# Tuning a nanobody against a bacterial universal stress protein

The target is a universal stress protein from Bacteroidota, possibly just one domain of it. Every structure and outcome here comes from computer prediction, and none from experiment.

Target sequence: MKSILVAVDLNDKEELVLKKAAEFANSFDSKLWIVHVAAPEPDFVGYEPGPQSVRDIRAAELREKHRLIQKYADELKKKGINAESLLIQGSIIESILKEVEKLKADLLIIGHEDHDLLYKIINSDVSKKIINKSKTSVLVVPLS

Starting nanobody: EVQLVESGGGLVQAGGSLRLSCVASGISLKHSTLAWYRQPPGNERDWVATIYKTLTAYADSVKGRFTVSRDNAKNTLYLQMNSLEPEDTATYYCWDRNHGIWGQGTLVTVSS

In silico complex, binder last:
Amino acid sequence: MKSILVAVDLNDKEELVLKKAAEFANSFDSKLWIVHVAAPEPDFVGYEPGPQSVRDIRAAELREKHRLIQKYADELKKKGINAESLLIQGSIIESILKEVEKLKADLLIIGHEDHDLLYKIINSDVSKKIINKSKTSVLVVPLS
Amino acid sequence: EVQLVESGGGLVQAGGSLRLSCVASGISLKHSTLAWYRQPPGNERDWVATIYKTLTAYADSVKGRFTVSRDNAKNTLYLQMNSLEPEDTATYYCWDRNHGIWGQGTLVTVSS
């Protein structure tokens, strides 16, 4: 297992997913890619590329997300893990699957927040689409 | 399942007020950039308002009349619409930038 990709939402629960990813990366001496995907804004009628105030908000969000994901990668590097961070703008599911192929990841790690019943862990819209479309092994981490 | 569900739309007289809600399930809105869009009948979907943390932005046509807000504990985005005009008639959609998902929409009809 040479490379692992972990996708995170930066929603205060990413440390659970990152802990599991770090355990696997440490056990296999893998490269760990920490990925966050932010969807682009929809088109703005009469505004291209969009109102200045919306662009300013988007820039502030992206700077914060980049800082946070970089901080996680740096923390793991201090623990001896070969970690890198990657912030992508694009369709979330397609961008994740594209990066799995591009980076030749041997394992994709994702979180799952739906804990009501056993079958609901697999039924989240994002996790289900990733599982159905992934050509590599997927590890799903419960976020309880 | 992951979804956004809008509510609070309806028929209102010009000059009236409505409060729209958008409740998320299966995801957290806490750290997302969120927006309201509206689609008037027979027209394209137009941007209304955006919120990220405490930063807000509004389309010129709604400034001073509409207020976007959020309640992270309830995982809910709000749009307070005051001084409604017939041109505000539209289906209103919420959007979560970070998860790339739309709600199904809630219809607002403003009669003169």
């Amino acid at each position: 297992m040479k490379s692992i990709l972990v996708a995170v939402d930066l929603n205060d629960k990413e440390e659970l997913v990152l802990k599991k990813a770090a355990e696997f990366a440490n056990s296999f001496d893998s490269k760990l890619w920490i990925v966050h995907v932010a969807a682009p804004e929809p088109d703005f009628v009469g505004y291209e590329p969009g109102p200045q105030s919306v662009r300013d908000i988007r820039a502030a969000e992206l700077r914060e997300k980049h800082r946070l994901i970089q901080k996680y990668a740096d923390e793991l590097k201090k623990k001896g893990i070969n970690a890198e961070s990657l912030l992508i703008q694009g369709s979330i599911i397609e961008s994740i699957l594209k990066e799995v192929e591009k980076l030749k990841a041997d394992l994709l790690i994702i979180g799952h927040e739906d804990h009501d019943l056993l079958y609901k862990i697999i039924n989240s819209d994002v996790s289900k689409k990733i599982i159905n479309k992934s050509k590599t092994s997927v590890l799903v981490v419960p976020l309880s | 399942e992951v979804q956004l569900v809008e509510s609070g739309g309806g028929l209102v007289q010009a000059g009236g007020s409505l409060r729209l809600s958008c409740v998320a399930s299966g995801i957290s809105l806490k750290h997302s950039t969120l927006a309201w869009y509206r689609q008037p009948p027979g027209n394209e979907r137009d941007w209304v308002a955006t919120i990220y943390k405490t930063l807000t932005a509004y389309a010129d046509s709604v400034k001073g009349r509409f207020t976007v807000s959020r309640d992270n504990a309830k995982n809910t985005l709000y749009l307070q619409m005051n001084s409604l005009e017939p041109e505000d008639t539209a289906t209103y959609y919420c959007w979560d930038r970070n998860h790339g998902i739309w709600g199904q929409g809630t219809l607002v009809t403003v009669s003169s």

Numbering runs sequentially along each chain, without an antibody scheme.

The nanobody sits across a target helix and the loops beside it. In CDR2, T50, Y52 and L55 gather around target I57, A57 meets target S53, and K53 pairs with target E64. In CDR1, K30 and H31 engage target D12. Binder T33, R97 and N98 converge on target E61. The framework joins in: Y37 and W102, with CDR3's W95, surround target P42, while W47 covers target F44, P51 and V54.

Each mutant is built on, and compared with, the best design so far, which we call the template.

## Mutant 1

T33->H, L55->W and R97->I together are computed to be strongly unfavorable. The nanobody can no longer be placed reliably. In the template, T33 hydrogen-bonds to target E61, L55 touches target I57, and R97 salt-bridges to E61 and bonds to target A39 and Q89. Isoleucine cannot make those side-chain bonds, and the new rings may crowd the helix, but the effects are inseparable.

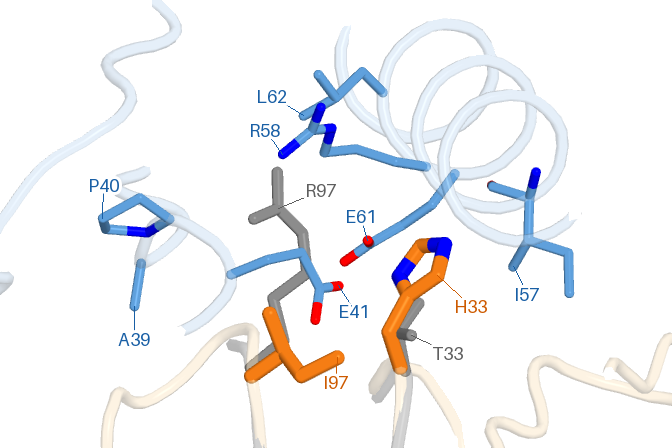
R97->I and T33->H overlaid on the template's pose near target A39, R58 and E61, with old side chains gray, new ones orange and target residues blue. Here and below, any dashes link polar atoms that lie close in one sampled model; the discussion ignores those that don't recur across predictions.

## Mutant 2

With W95->Y and N98->Y, we get a poorer predicted binder. Y95 still meets target P42. Y98 gives up asparagine's hydrogen bond to target E61, instead bonding to the backbone of target D9 and lying against target H36 and K65. Binder H31 loses its bond to K65. The new contacts, including some with target E64, apparently do not repay these losses.

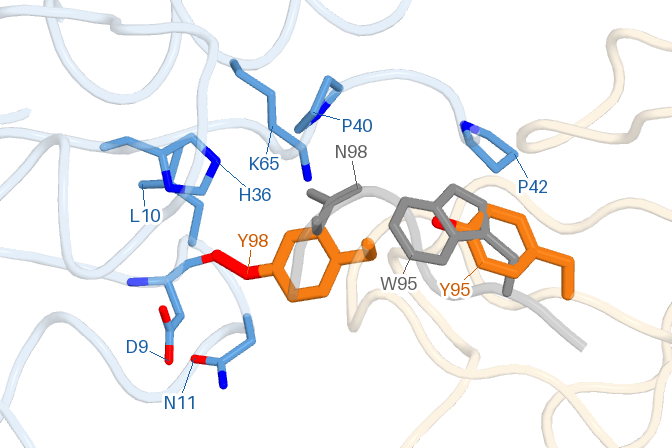
N98->Y and W95->Y with target D9, H36, P42 and K65.

## Mutant 3

Combining W95->F, R97->Q and G100->E is predicted to boost binding, and this becomes the template. F95 keeps the contact with target P42. Q97 forgoes the salt bridge to target E61 but still bonds to the backbone of target A39, and rests against target P40 and E41. Being neutral, it also removes a positive charge from beside target R58. E100 reaches target A39 and I92, where glycine hardly made contact. Charge relief and added contact are both plausible contributors.

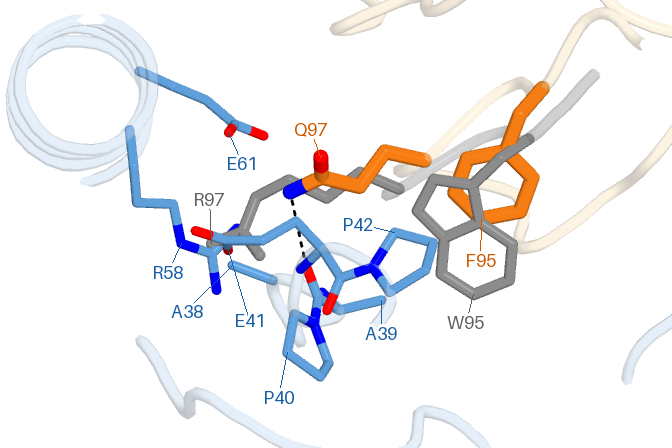
R97->Q and W95->F with target A39, P40, E41, P42, R58 and E61.

## Mutant 4

L55->M with F95->L gives a better predicted binder, and both substitutions are carried forward. The longer, flexible methionine keeps leucine's contact with target I57 and extends to target A60. L95 still touches target P42, so that contact needs no aromatic ring. Either substitution could supply the gain.

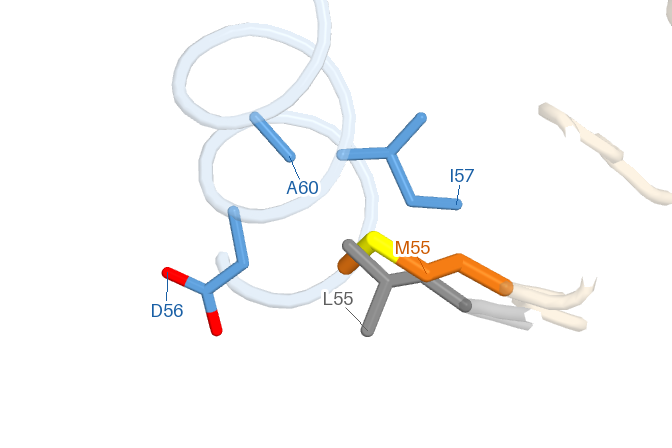
L55->M beside target D56, I57 and A60.

## Mutant 5

Predicted binding diminishes sharply with G26->I and Y52->S. The nanobody adopts a different pose, with S52 bonding to the backbone of target G80. G26 only grazed target E113, and I26 finds no consistent partner. The likelier culprit is loss of the tyrosine ring, which covered target I57 and E61.

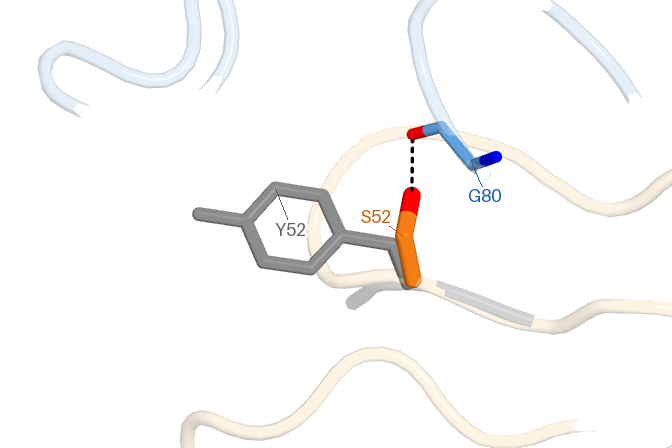
Y52->S near target G80, with the template overlaid on the new pose.

## Mutant 6

The pair T33->N and Y52->D is computed to be highly unfavorable, leaving no dependable pose. Both template residues contact target E61. Aspartate removes the ring from target I57 and would bring a negative charge toward target E61 and E64, a plausible double penalty, though N33 may contribute.

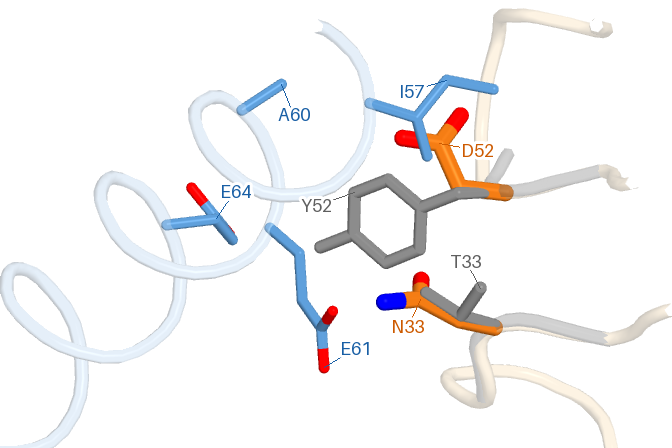
Y52->D and T33->N overlaid on the template's pose near target I57, E61 and E64.

## Mutant 7

A57->F plus E100->Q makes a much poorer predicted binder. Its placement is too uncertain to read new contacts. In the template, A57 sits against target S53, where phenylalanine may not fit. E100 touches target A39 and hydrogen-bonds to the backbone of target I92, and neutral glutamine may accept that bond less well.

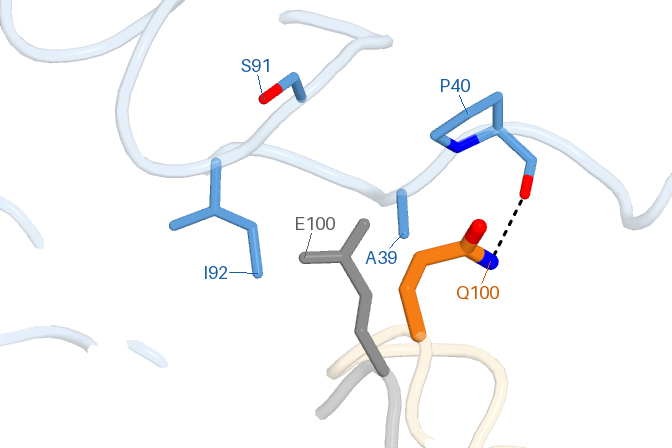
E100->Q near target A39, S91 and I92.

## Mutant 8

M55->V and A57->P are predicted to diminish binding greatly. The shorter valine retains target I57 but misses target A60, while proline touches both target S53 and I57. Farther away, binder Q97 loses target A39 and P40. Proline's rigid backbone may alter how the nanobody seats, but the local contacts scarcely explain so large a drop.

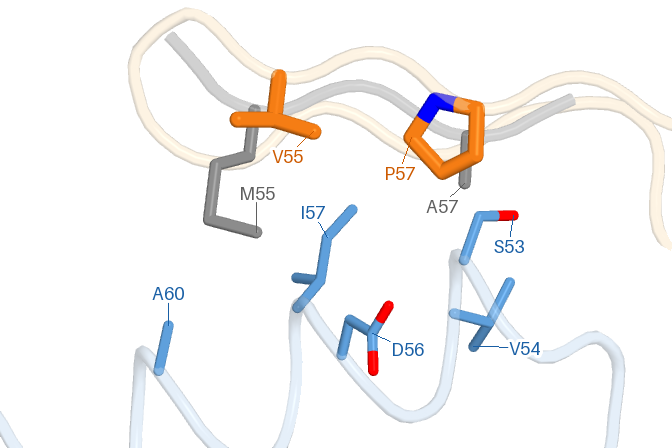
A57->P and M55->V along target S53, I57 and A60.

## Mutant 9

G26->Y with M55->L is computed to be about neutral, so the template stays. Y26 touches target D114, where glycine brushed target E113. L55 keeps target I57 and gives up A60. Either these effects cancel or neither matters much, which cautions against crediting methionine alone for mutant 4.

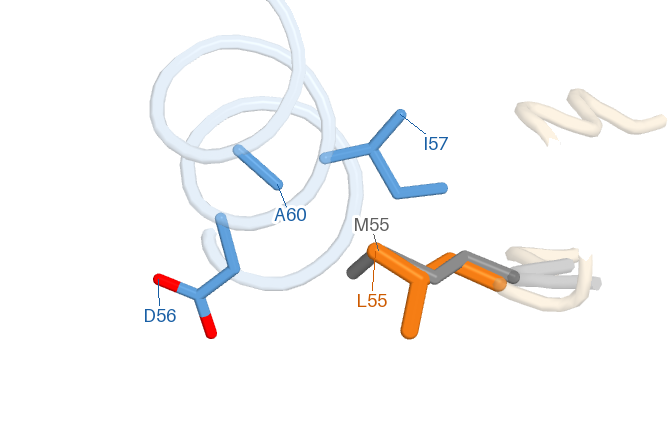
M55->L beside target D56, I57 and A60.

## Mutant 10

The substitutions T50->L, K53->R and L95->T yield a poorer predicted binder. L50 still meets target I57, and R53 forms a salt bridge with target E64, which lysine only skims in this template. However, the small, polar T95 leaves target P42, as does binder Y37, and Q97 lets go of target A39 and P40. Loosening this loop seems to outweigh the salt bridge.

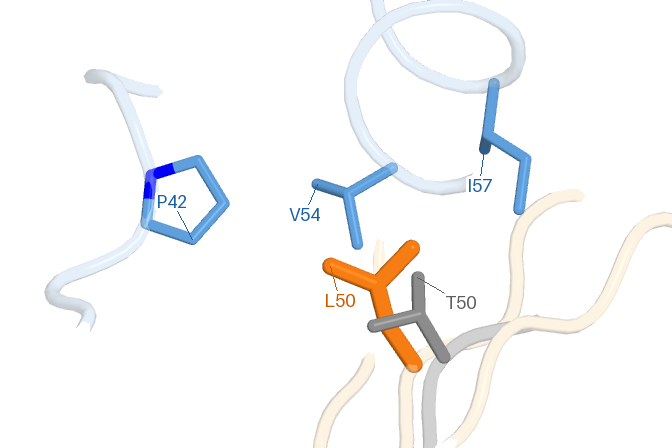
T50->L near target P42, V54 and I57.

## Mutant 11

Introducing T33->R and T50->S is computed to be very unfavorable. Where threonine hydrogen-bonded to target E61, R33 forms salt bridges with target E41 and E61, but also approaches the positive target R58. S50 nearly loses target I57, and binder Q97 is separated from target A39, P40 and E41. Repulsion, crowding and the missing threonine methyl at position 50 could all contribute.

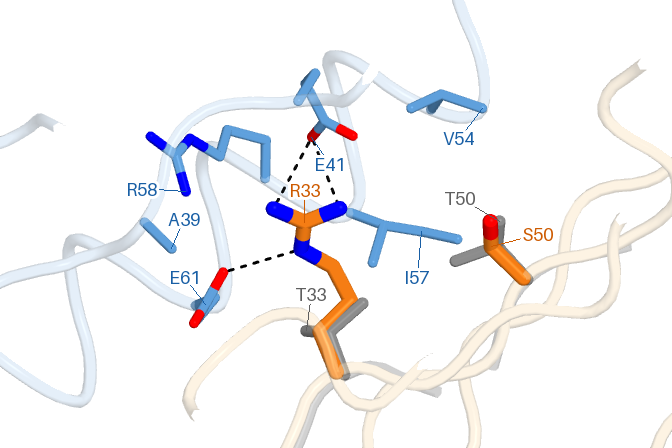
T33->R and T50->S among target E41, I57, R58 and E61.

## Mutant 12

G26->S, T33->N and E100->Y are predicted to diminish binding. S26 remains at the fringe near target E113, and N33 preserves the hydrogen bond to target E61. Y100 keeps target A39 but trades target I92, backbone bond included, for P42, which is the most evident loss. Since N33 permits a pose here, suspicion in mutant 6 falls more on D52.

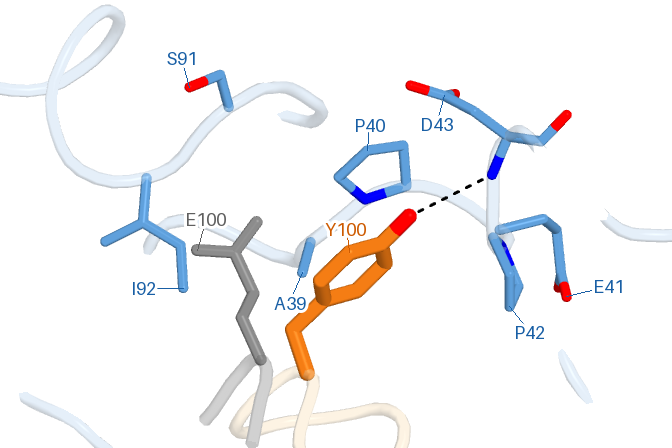
E100->Y near target A39, P42 and I92.

## Mutant 13

Q97->Y together with E100->V is a poorer predicted binder. The pose shifts: both new residues meet target V45, and Y97 also touches target R58. Gone are their predecessors' bonds to the backbone of target A39 and I92, along with binder H99's bond to target D9 and the contacts of binder Y37 and L95 with target P42. Nonpolar contact appears a poor replacement for these anchors.

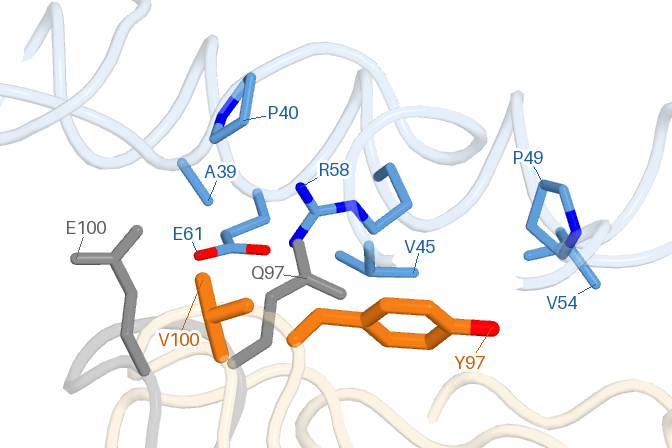
Q97->Y and E100->V with target A39, P40, V45 and R58.

## Mutant 14

Predicted binding falls steeply with T33->S, Y52->D and M55->L. No trustworthy pose emerges. Serine retains a hydroxyl that could serve target E61, and L55 against target I57 was tolerated in mutant 9. That points again to replacing the Y52 ring with an acid beside target E61, although this substitution is never tested alone.

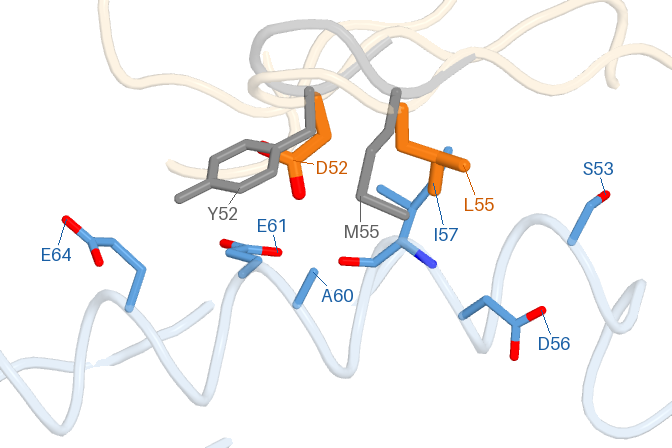
Y52->D and M55->L overlaid on the template's pose near target I57, A60, E61 and E64.

## Mutant 15

T33->F and Q97->K are computed to be unfavorable. F33 spreads over target E41, I57, R58 and E61 but cannot make threonine's hydrogen bond. K97 keeps the bond to target A39 and salt-bridges to E61, yet returns a positive charge to the vicinity of R58, as the starting arginine had. Binder T50 also loses target I57, and H99 its bond to target D9, perhaps through crowding.

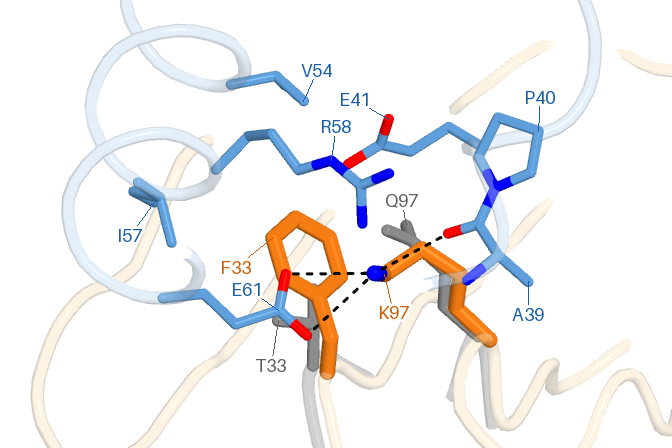
Q97->K and T33->F among target A39, E41, I57, R58 and E61.

## Mutant 16

A poorer predicted binder results from T50->A and E100->P. The nanobody shifts, with A50 touching target V54 instead of I57. P100 only skims target A39 and V45 and cannot reproduce glutamate's bond to target I92. Binder Y37 leaves target P42, and Q97 leaves target A39 and P40. New hydrogen bonds to the helix apparently fail to compensate.

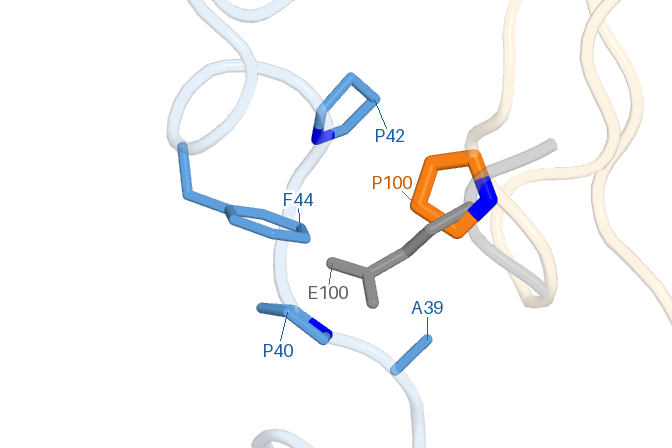
E100->P near target A39, P40, P42 and F44, with the template overlaid on the new pose.

## Mutant 17

H31->S and Y52->F are predicted to diminish binding. Serine loses histidine's hydrogen bond to target D12 and makes only glancing contact with that loop. F52 still covers target I57 and E61, while binder Q97 loses its bond to target A39. The shortened residue 31 is the more obvious cause, but the missing tyrosine hydroxyl may matter too.

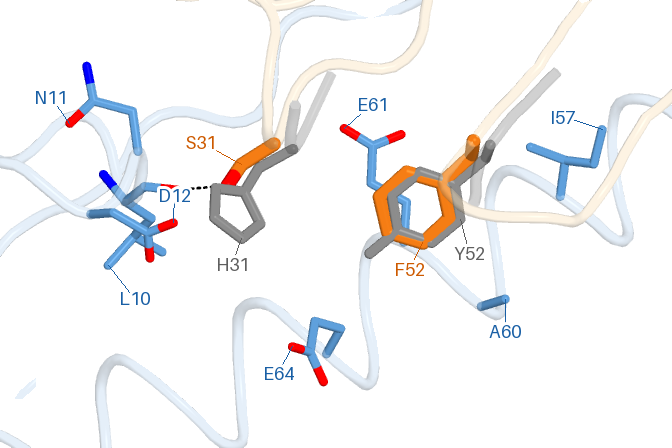
Y52->F and H31->S with target N11, D12, I57 and E61.

## The best design

Mutant 4 is the best overall, differing from the start by L55->M, W95->L, R97->Q and G100->E. It is a far better predicted binder than the starting nanobody, though its modelled interface is only moderately confident.

Final sequence: EVQLVESGGGLVQAGGSLRLSCVASGISLKHSTLAWYRQPPGNERDWVATIYKTMTAYADSVKGRFTVSRDNAKNTLYLQMNSLEPEDTATYYCLDQNHEIWGQGTLVTVSS

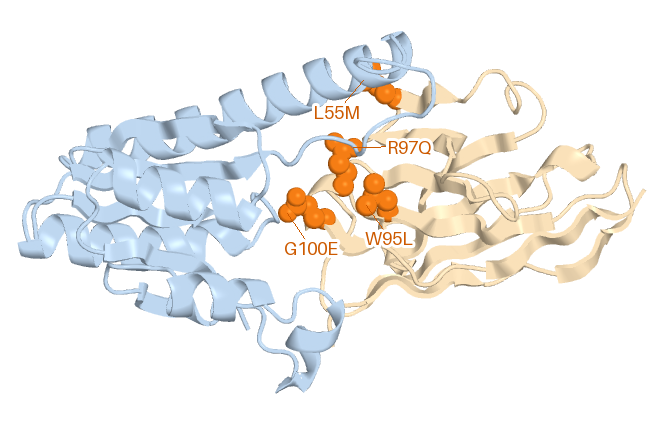
The final complex, with the target pale blue, the binder pale orange and side chains that differ from the start as orange spheres.

## What this target wants

Because substitutions always come in groups, these preferences are inferences. Along the target helix, the predictions favor covering I57 with a ring at binder position 52, threonine at 50 and methionine or leucine at 55, while keeping alanine at 57. Target E61 is best served by small, neutral hydrogen-bonding partners, binder T33 and N98.

On the target loops, they favor a hydrophobic residue such as leucine at binder position 95 against P42, with framework Y37, W47 and W102 left in place. Neutral binder Q97 and acidic E100 anchor to the backbone of target A39 and I92, while binder K30, H31 and H99 hold target D12 and D9.

The predictions argue against a small or acidic residue at binder position 52, bulk at 33, proline at 57 or 100, and positive charge near target R58. Extra salt bridges or broader contact tend not to pay when the existing loop anchors are lost.